Interviewer: What surface does the binder cover on this target, a DUF2948 domain-containing protein from Alphaproteobacteria?

The target sequence is MKNFHHVEQIFTEKKMKNPEKNWKPLKLKAVDDRDLSIFSDCIYQSIFVSSEVHFNKEKKSFSLALERFTWELAEGKDYNLRQVLSILTVNGVKKIDAKNIFFNNLIYNVLSISNVDDNILILLNDKNIINLEVYEWSCFLEDLDKPKWPAVTPSHLRND

The starting binder, a 64-residue minibinder, is MKEQIIKKLEELIKEMEKLNADPEIVKVFKEVAEDYKKNIDGYSIREILRMVREVQFLIEVALQ

Co-folded model of the target and the binder:
Amino acid sequence: MKNFHHVEQIFTEKKMKNPEKNWKPLKLKAVDDRDLSIFSDCIYQSIFVSSEVHFNKEKKSFSLALERFTWELAEGKDYNLRQVLSILTVNGVKKIDAKNIFFNNLIYNVLSISNVDDNILILLNDKNIINLEVYEWSCFLEDLDKPKWPAVTPSHLRND
Amino acid sequence: MKEQIIKKLEELIKEMEKLNADPEIVKVFKEVAEDYKKNIDGYSIREILRMVREVQFLIEVALQ
């Protein structure tokens, strides 16, 4: 239990200040492995629910709404990270293999996204994978909302 | 759906407890989970999900 000390600060310091003052929303495009590795760093340890995985077969478009850590705001202190709602979009998707994601579990963490041959692989916790079979693909990562402090004071402790 | 996310949060709080987190901190997170259950319509899926991610992060840091 070496690093739980900052949790108490969350509830006593009201870290709900305006974090976006120095923050600019990501709006990134990736078309090769090098770009995609930047995406992978940005979405590392993000969290999503299975119902936020979407595939539009007509448009050949995969999308995933996720809460990502604002790694770009880290100033050497892990507890200063915020979370922000973002959307990951992959275009040029022929086929998706994510059946276990839709039917089994609700919550997943993203470990990485990468391109291997004609596939984009999104690796998740517990050895789960979203596999996108692609051609002439492109990916977008866009922040949709302001960074938020993840903890919410219980309603019985609120003083509003 | 919110119920399943809250269940995950409770599992993670138990993991914090097994890792000998400060009992006062564990108590706070248990109260948060109870509040989510009692006032479920007052919290969005995203709010609850962010709390799950925070507790996961605390556990990950503790295990380093």
């Amino acid at each position: 239990m070496k690093n739980f000390h900052h949790v108490e600060q969350i509830f006593t310091e009201k870290k709900m200040k305006n974090p976006e003052k120095n923050w600019k929303p990501l709006k990134l495009k990736a078309v090769d492995d090098r770009d995609l590795s930047i995406f992978s760093d940005c979405i590392y340890q993000s969290i999503f629910v299975s119902s936020e995985v979407h595939f539009n077969k007509e448009k050949k478009s995969f999308s995933l709404a996720l809460e990502r850590f604002t790694w770009e705001l880290a100033e050497g202190k892990d507890y200063n990270l915020r979370q922000v709602l973002s959307i990951l979009t992959v275009n040029g998707v022929k086929k998706i293999d994510a059946k276990n994601i839709f039917f089994n579990n609700l919550i997943y963490n993203v470990l990485s996204i990468s391109n291997v041959d004609d596939n984009i692989l999104i690796l998740l916790n517990d050895k789960n994978i979203i596999n996108l079979e692609v051609y002439e693909w492109s990916c977008f990562l866009e922040d949709l909302d302001k960074p938020k402090w993840p903890a919410v004071t219980p309603s019985h402790l609120r003083n509003d | 759906m919110k119920e399943q996310i809250i269940k995950k949060l409770e599992e993670l709080i138990k993991e914090m407890e097994k890792l000998n987190a400060d009992p006062e901190i564990v108590k706070v997170f248990k109260e948060v989970a109870e509040d989510y259950k009692k006032n479920i319509d007052g919290y969005s899926i995203r709010e609850i999900l962010r709390m799950v991610r925070e507790v996961q992060f605390l556990i990950e840091v503790a295990l380093q």

Designer: Its third helix lies across the target's strands, around I47, E67 and F69. The rest reaches the target's N-terminal helix and the stretch around P154. All structures and binding effects here are computed predictions, not measurements.

Interviewer: Each step changes the reference, the best binder so far. What does R50Q do?

Designer: Predicted binding is greatly reduced. R50, in helix 3, forms a salt bridge with target E67 and lies against Q83, K148 and P150. With glutamine, no reliable pose emerges, probably because it lacks arginine's charge and reach.

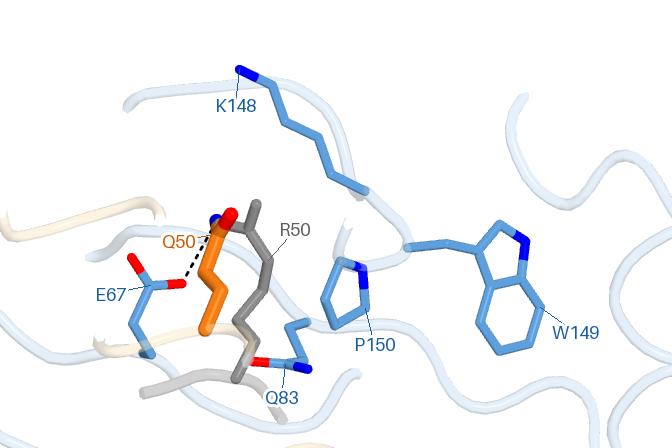
R50Q near target E67, Q83, K148 and P150, with the old side chain gray, the new one orange and target residues blue. Here and below, any dashes link polar atoms that lie close in one sampled model; a bond that most other predictions lack is treated as absent in the text.

Interviewer: And L58I, further along that helix?

Designer: Predicted binding is essentially unchanged. Leucine touches target F4, H6 and V7, while isoleucine keeps only V7, so the other contacts seem dispensable.

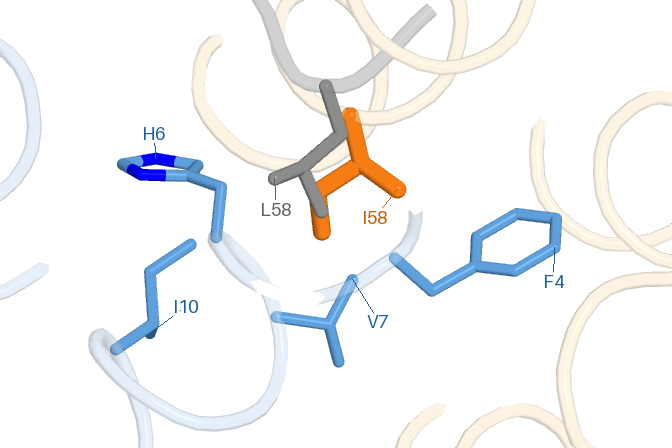
L58I beside target F4, H6, V7 and I10.

Interviewer: What about A21S?

Designer: It leaves predicted binding about the same. This loop alanine rests on target F4, whereas the more polar serine finds no lasting partner. That small contact apparently matters little.

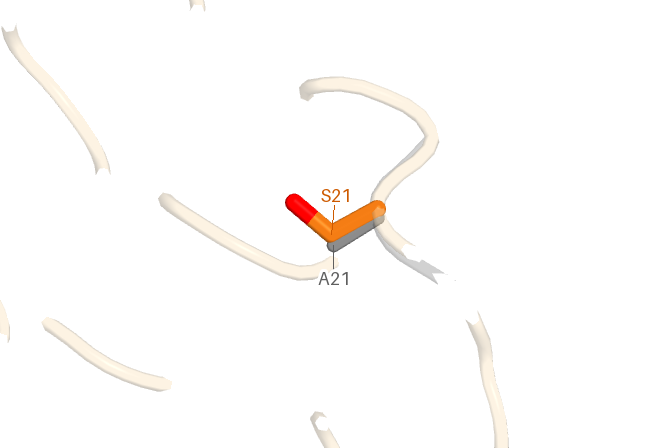
A21S, with the old binder laid onto the new pose and no target residue close enough to draw.

Interviewer: How does E60K fare?

Designer: Predicted binding is reduced. E60, in helix 3, only grazes target Q45, yet reversing its charge leaves the pose uncertain. The contacts don't explain why.

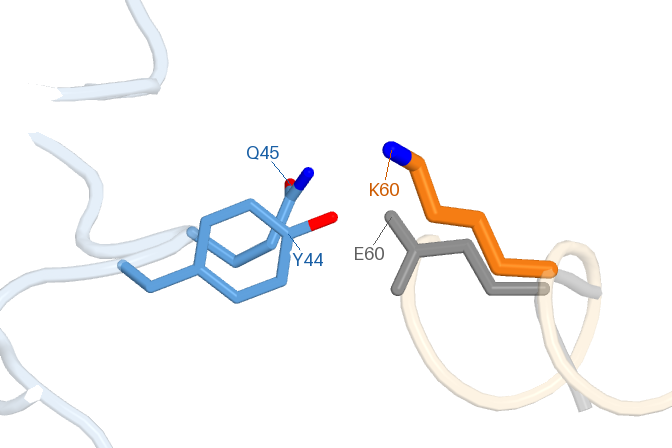
E60K near target Y44 and Q45.

Interviewer: What happens with M1L/Y36H?

Designer: The pair reduces predicted binding. The binder's M1 lies against target L106, while Y36, in helix 2, has no steady partner. The new pose is unreliable, and this step cannot separate the two changes.

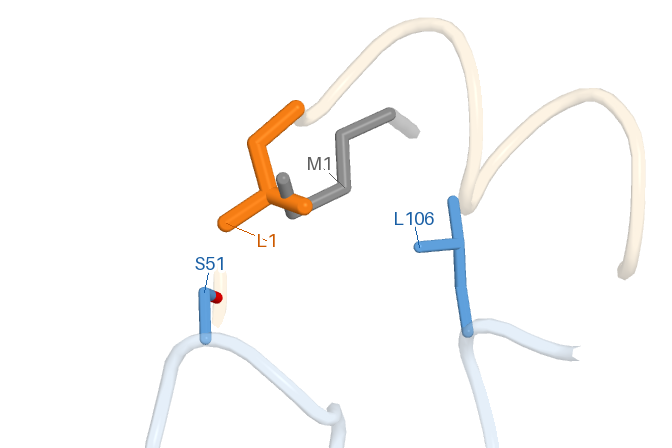
M1L near target S51 and L106.

Interviewer: And F29Y, in helix 2?

Designer: There is no real change in predicted binding. With the added hydroxyl, the ring trades target V7 for F11, so either aromatic seems acceptable beside that helix.

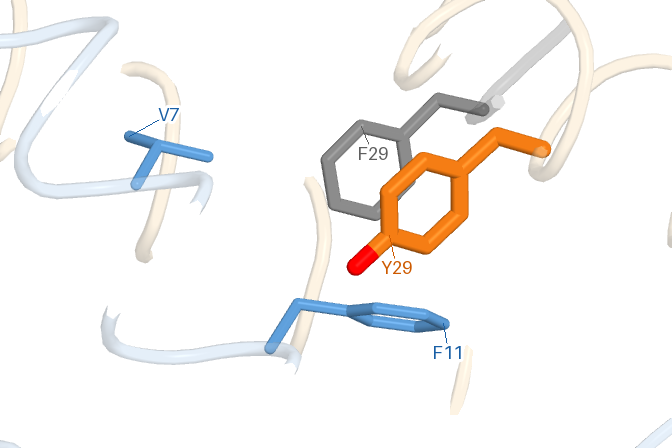
F29Y with target V7 and F11.

Interviewer: What comes of V61K?

Designer: Predicted binding is improved, and this becomes the reference. V61, late in helix 3, touches target N3 and hydrogen-bonds to it through the backbone. Lysine instead forms a salt bridge with target D78. A long, positive side chain reaching that acid plausibly accounts for the gain.

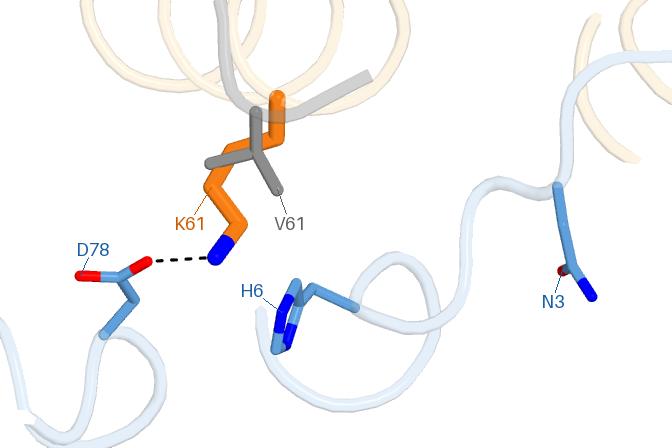
V61K among target N3, H6 and D78.

Interviewer: With K61 in place, what about E31D/Q56S?

Designer: That brings a large reduction in predicted binding. In the reference, E31 in helix 2 hydrogen-bonds to target H156, and Q56 in helix 3 to target N109. The shorter replacements may fall short of those partners, but there is no trustworthy pose, and neither can be singled out.

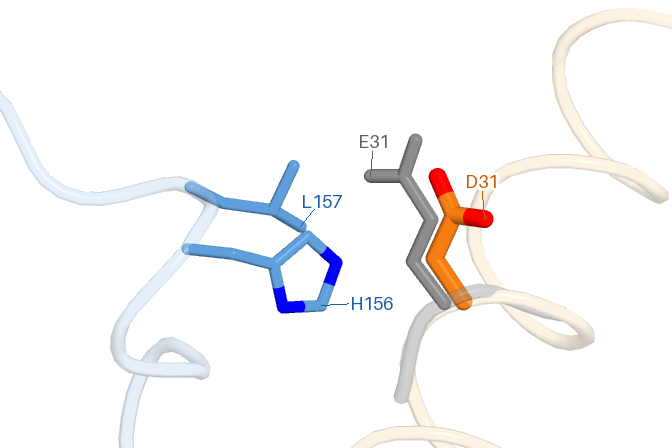
E31D near target H156 and L157.

Interviewer: And M1L alone?

Designer: Predicted binding is reduced. Leucine still touches target L106, as methionine does, though the binder's L58 loses target F4. The contacts offer no clear cause, but M1L could explain the earlier loss alongside Y36H.

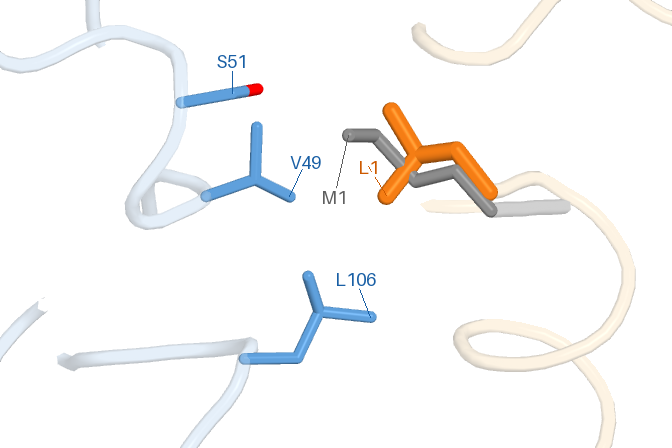
M1L with target V49, S51 and L106.

Interviewer: How about L49I/L58A?

Designer: Predicted binding is sharply reduced, with no dependable pose. L49, in helix 3, nestles against target I47, F48, V49 and I107, while L58 meets the N-terminal helix. Isoleucine branches closer to the backbone and alanine removes bulk, so either could spoil a hydrophobic fit.

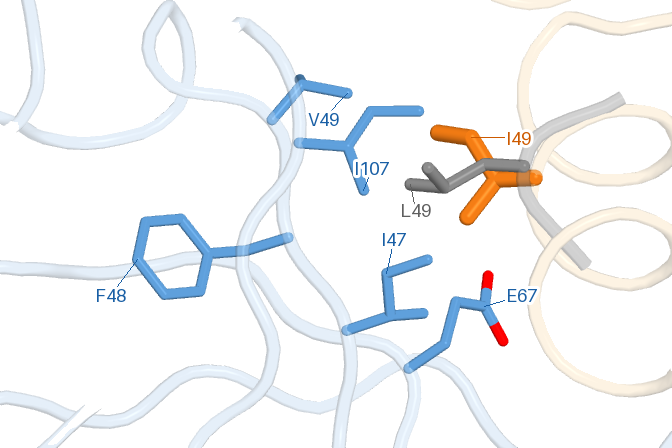
L49I beside target I47, F48, V49, E67 and I107.

Interviewer: And L49V/E54Q?

Designer: These also reduce predicted binding. Valine keeps only target I47 from leucine's patch. At 54, in the same helix, glutamine retains target P150 but loses I10. Poorer filling of the patch is a reasonable suspect, though neither change is isolated.

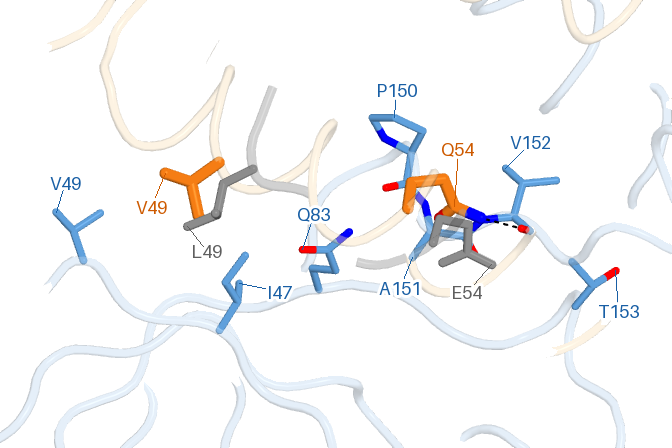
L49V/E54Q with target I47, V49, Q83 and P150 through T153.

Interviewer: What does R46H do?

Designer: It improves predicted binding and is carried forward. R46, early in helix 3, forms a salt bridge with target E52 and touches L85. Histidine gives up the bridge but sits against both and hydrogen-bonds to target E67. A compact polar ring may suit this acidic spot better. Other contacts shift too, with the binder's E54 gaining a salt bridge to target K14.

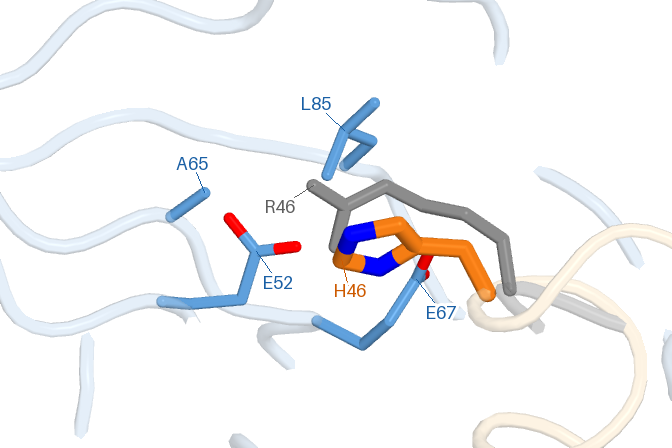
R46H among target E52, A65, E67 and L85.

Interviewer: What about R53K?

Designer: Predicted binding is strongly reduced. R53, midway along helix 3, lies over target I47, F69 and Q83 and hydrogen-bonds to Q45. Lysine keeps the packing and the bond to Q45's backbone, but loses the bond to its side chain. The binder's E54 also loses target K14. These modest differences don't readily explain so large a drop.

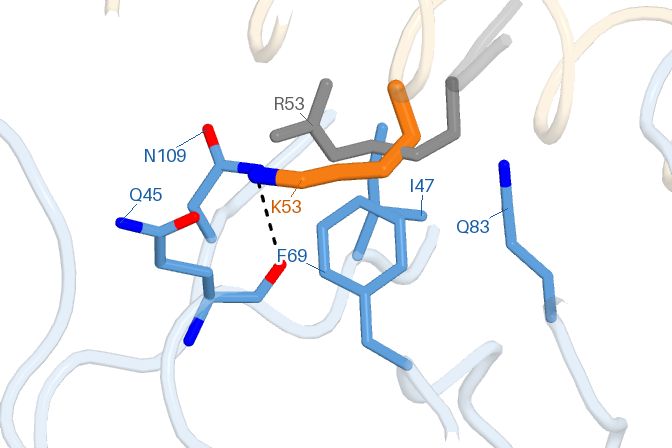
R53K with target Q45, I47, F69, Q83 and N109.

Interviewer: And L58M?

Designer: Predicted binding stays about level. Leucine now touches only target V7, and methionine has no persistent contact. As with isoleucine, close packing here appears optional.

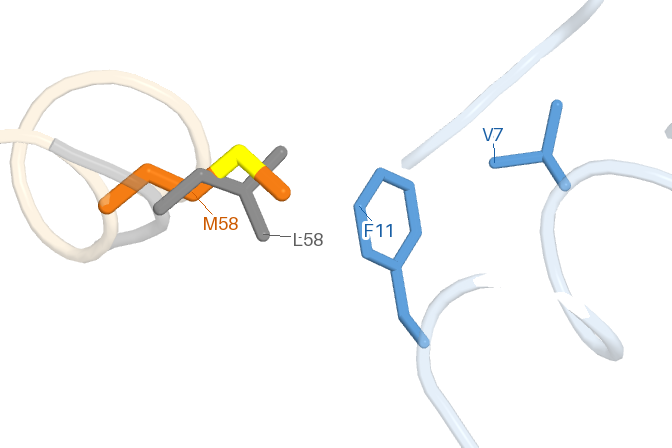
L58M near target V7 and F11.

Interviewer: What happens with M51S/E54F?

Designer: Together they improve predicted binding, giving a new reference. M51, in helix 3, rests on target P150; serine hydrogen-bonds to that proline's backbone through both its side chain and its own backbone. F54 gives up glutamate's bridge to target K14 but stays against P150, and aromatic rings generally pair well with proline.

The pose shifts as well. The binder's M16, L19 and A21 leave target F4, while its V32 gains target A151 and its D35 bonds to target S155. A closer fit around P150 may be the benefit, but neither change can take the credit alone.

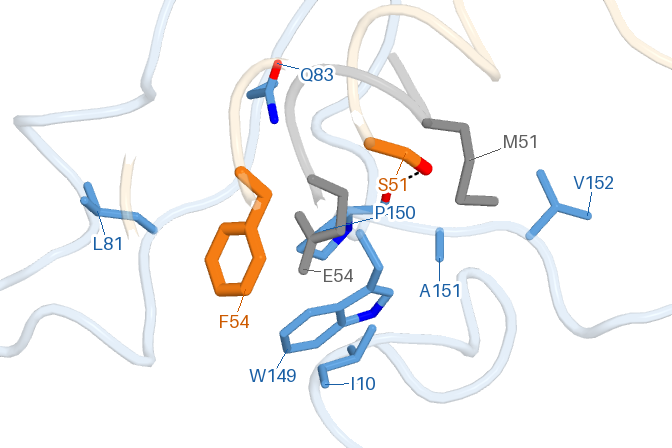
M51S/E54F with target I10, L81, Q83 and W149 through V152.

Interviewer: From there, what does R53G do?

Designer: Predicted binding is effectively unchanged. Glycine loses the bond to target Q45 and only brushes I47, F69 and Q83, while the binder's F57 gains target W71, perhaps compensating. So arginine is not essential in this reference, and lost bonding alone is a poor explanation for the lysine result. The reference keeps R53.

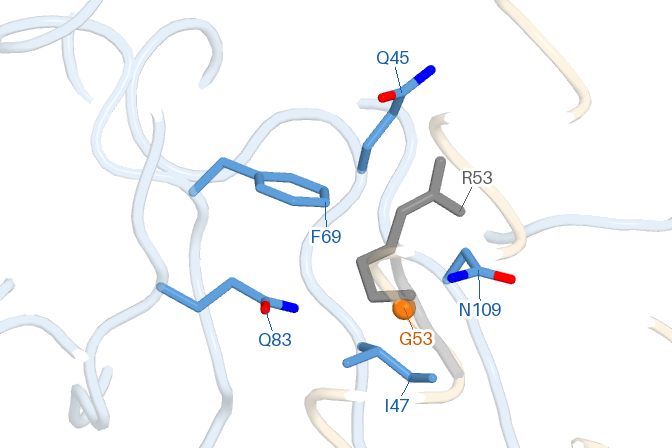
R53G near target Q45, I47, F69, Q83 and N109.

Interviewer: And R53G/F57Y?

Designer: Again, predicted binding holds steady. G53 makes the same faint contacts. Tyrosine keeps phenylalanine's packing against target F69, D78 and L81, touches W71 and hydrogen-bonds to D78. Meanwhile, as with R53G alone, the binder's Y36 and Y43 lose their bonds to target V152 and R158. The extra hydroxyl brings no evident net gain.

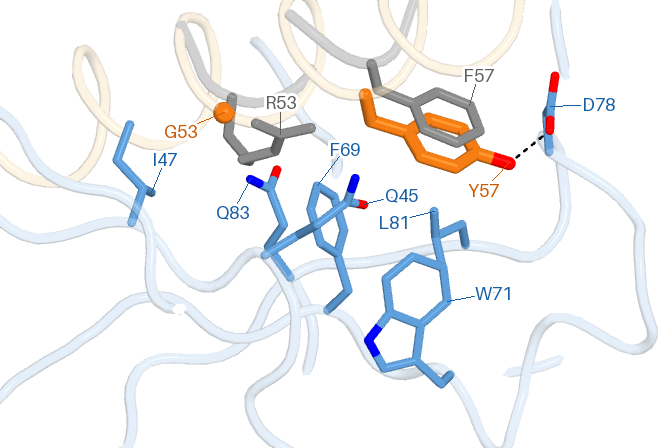
R53G/F57Y with target Q45, I47, F69, W71, D78, L81 and Q83.

Interviewer: Which design comes out best overall?

Designer: The one carrying R46H/M51S/E54F/V61K. Its predicted binding is greatly improved over the start, and its interface is modelled with confidence.

Its sequence is MKEQIIKKLEELIKEMEKLNADPEIVKVFKEVAEDYKKNIDGYSIHEILRSVRFVQFLIEKALQ

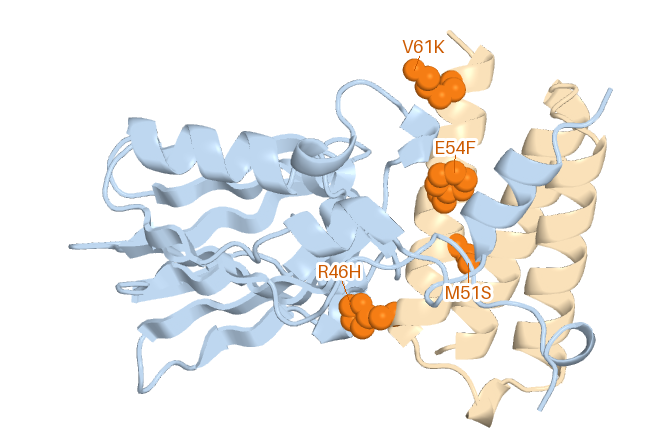
The whole final complex, with the target pale blue, the binder pale orange and side chains that differ from the start as orange spheres.

Interviewer: So what does this target want from a binder?

Designer: The predictions favor an interface carried by helix 3. Facing the target's acids, they prefer arginine at 50 and histidine at 46 for E67, and lysine at 61 for D78. Around target P150, they favor a small hydrogen-bonding serine at 51 together with an aromatic ring at 54. Leucine at 49 covers the target's hydrophobic I47, V49 and I107 patch, glutamine at 56 reaches target N109, and either phenylalanine or tyrosine at 57 meets target F69. Binder positions 21, 29 and 58, facing the target's N-terminal helix, tolerate the conservative single changes tried.

The predictions argue against R50Q, R53K, E60K and M1L. They also disfavor E31D/Q56S and both pairs that put isoleucine or valine at 49, although the responsible change in each pair remains unresolved.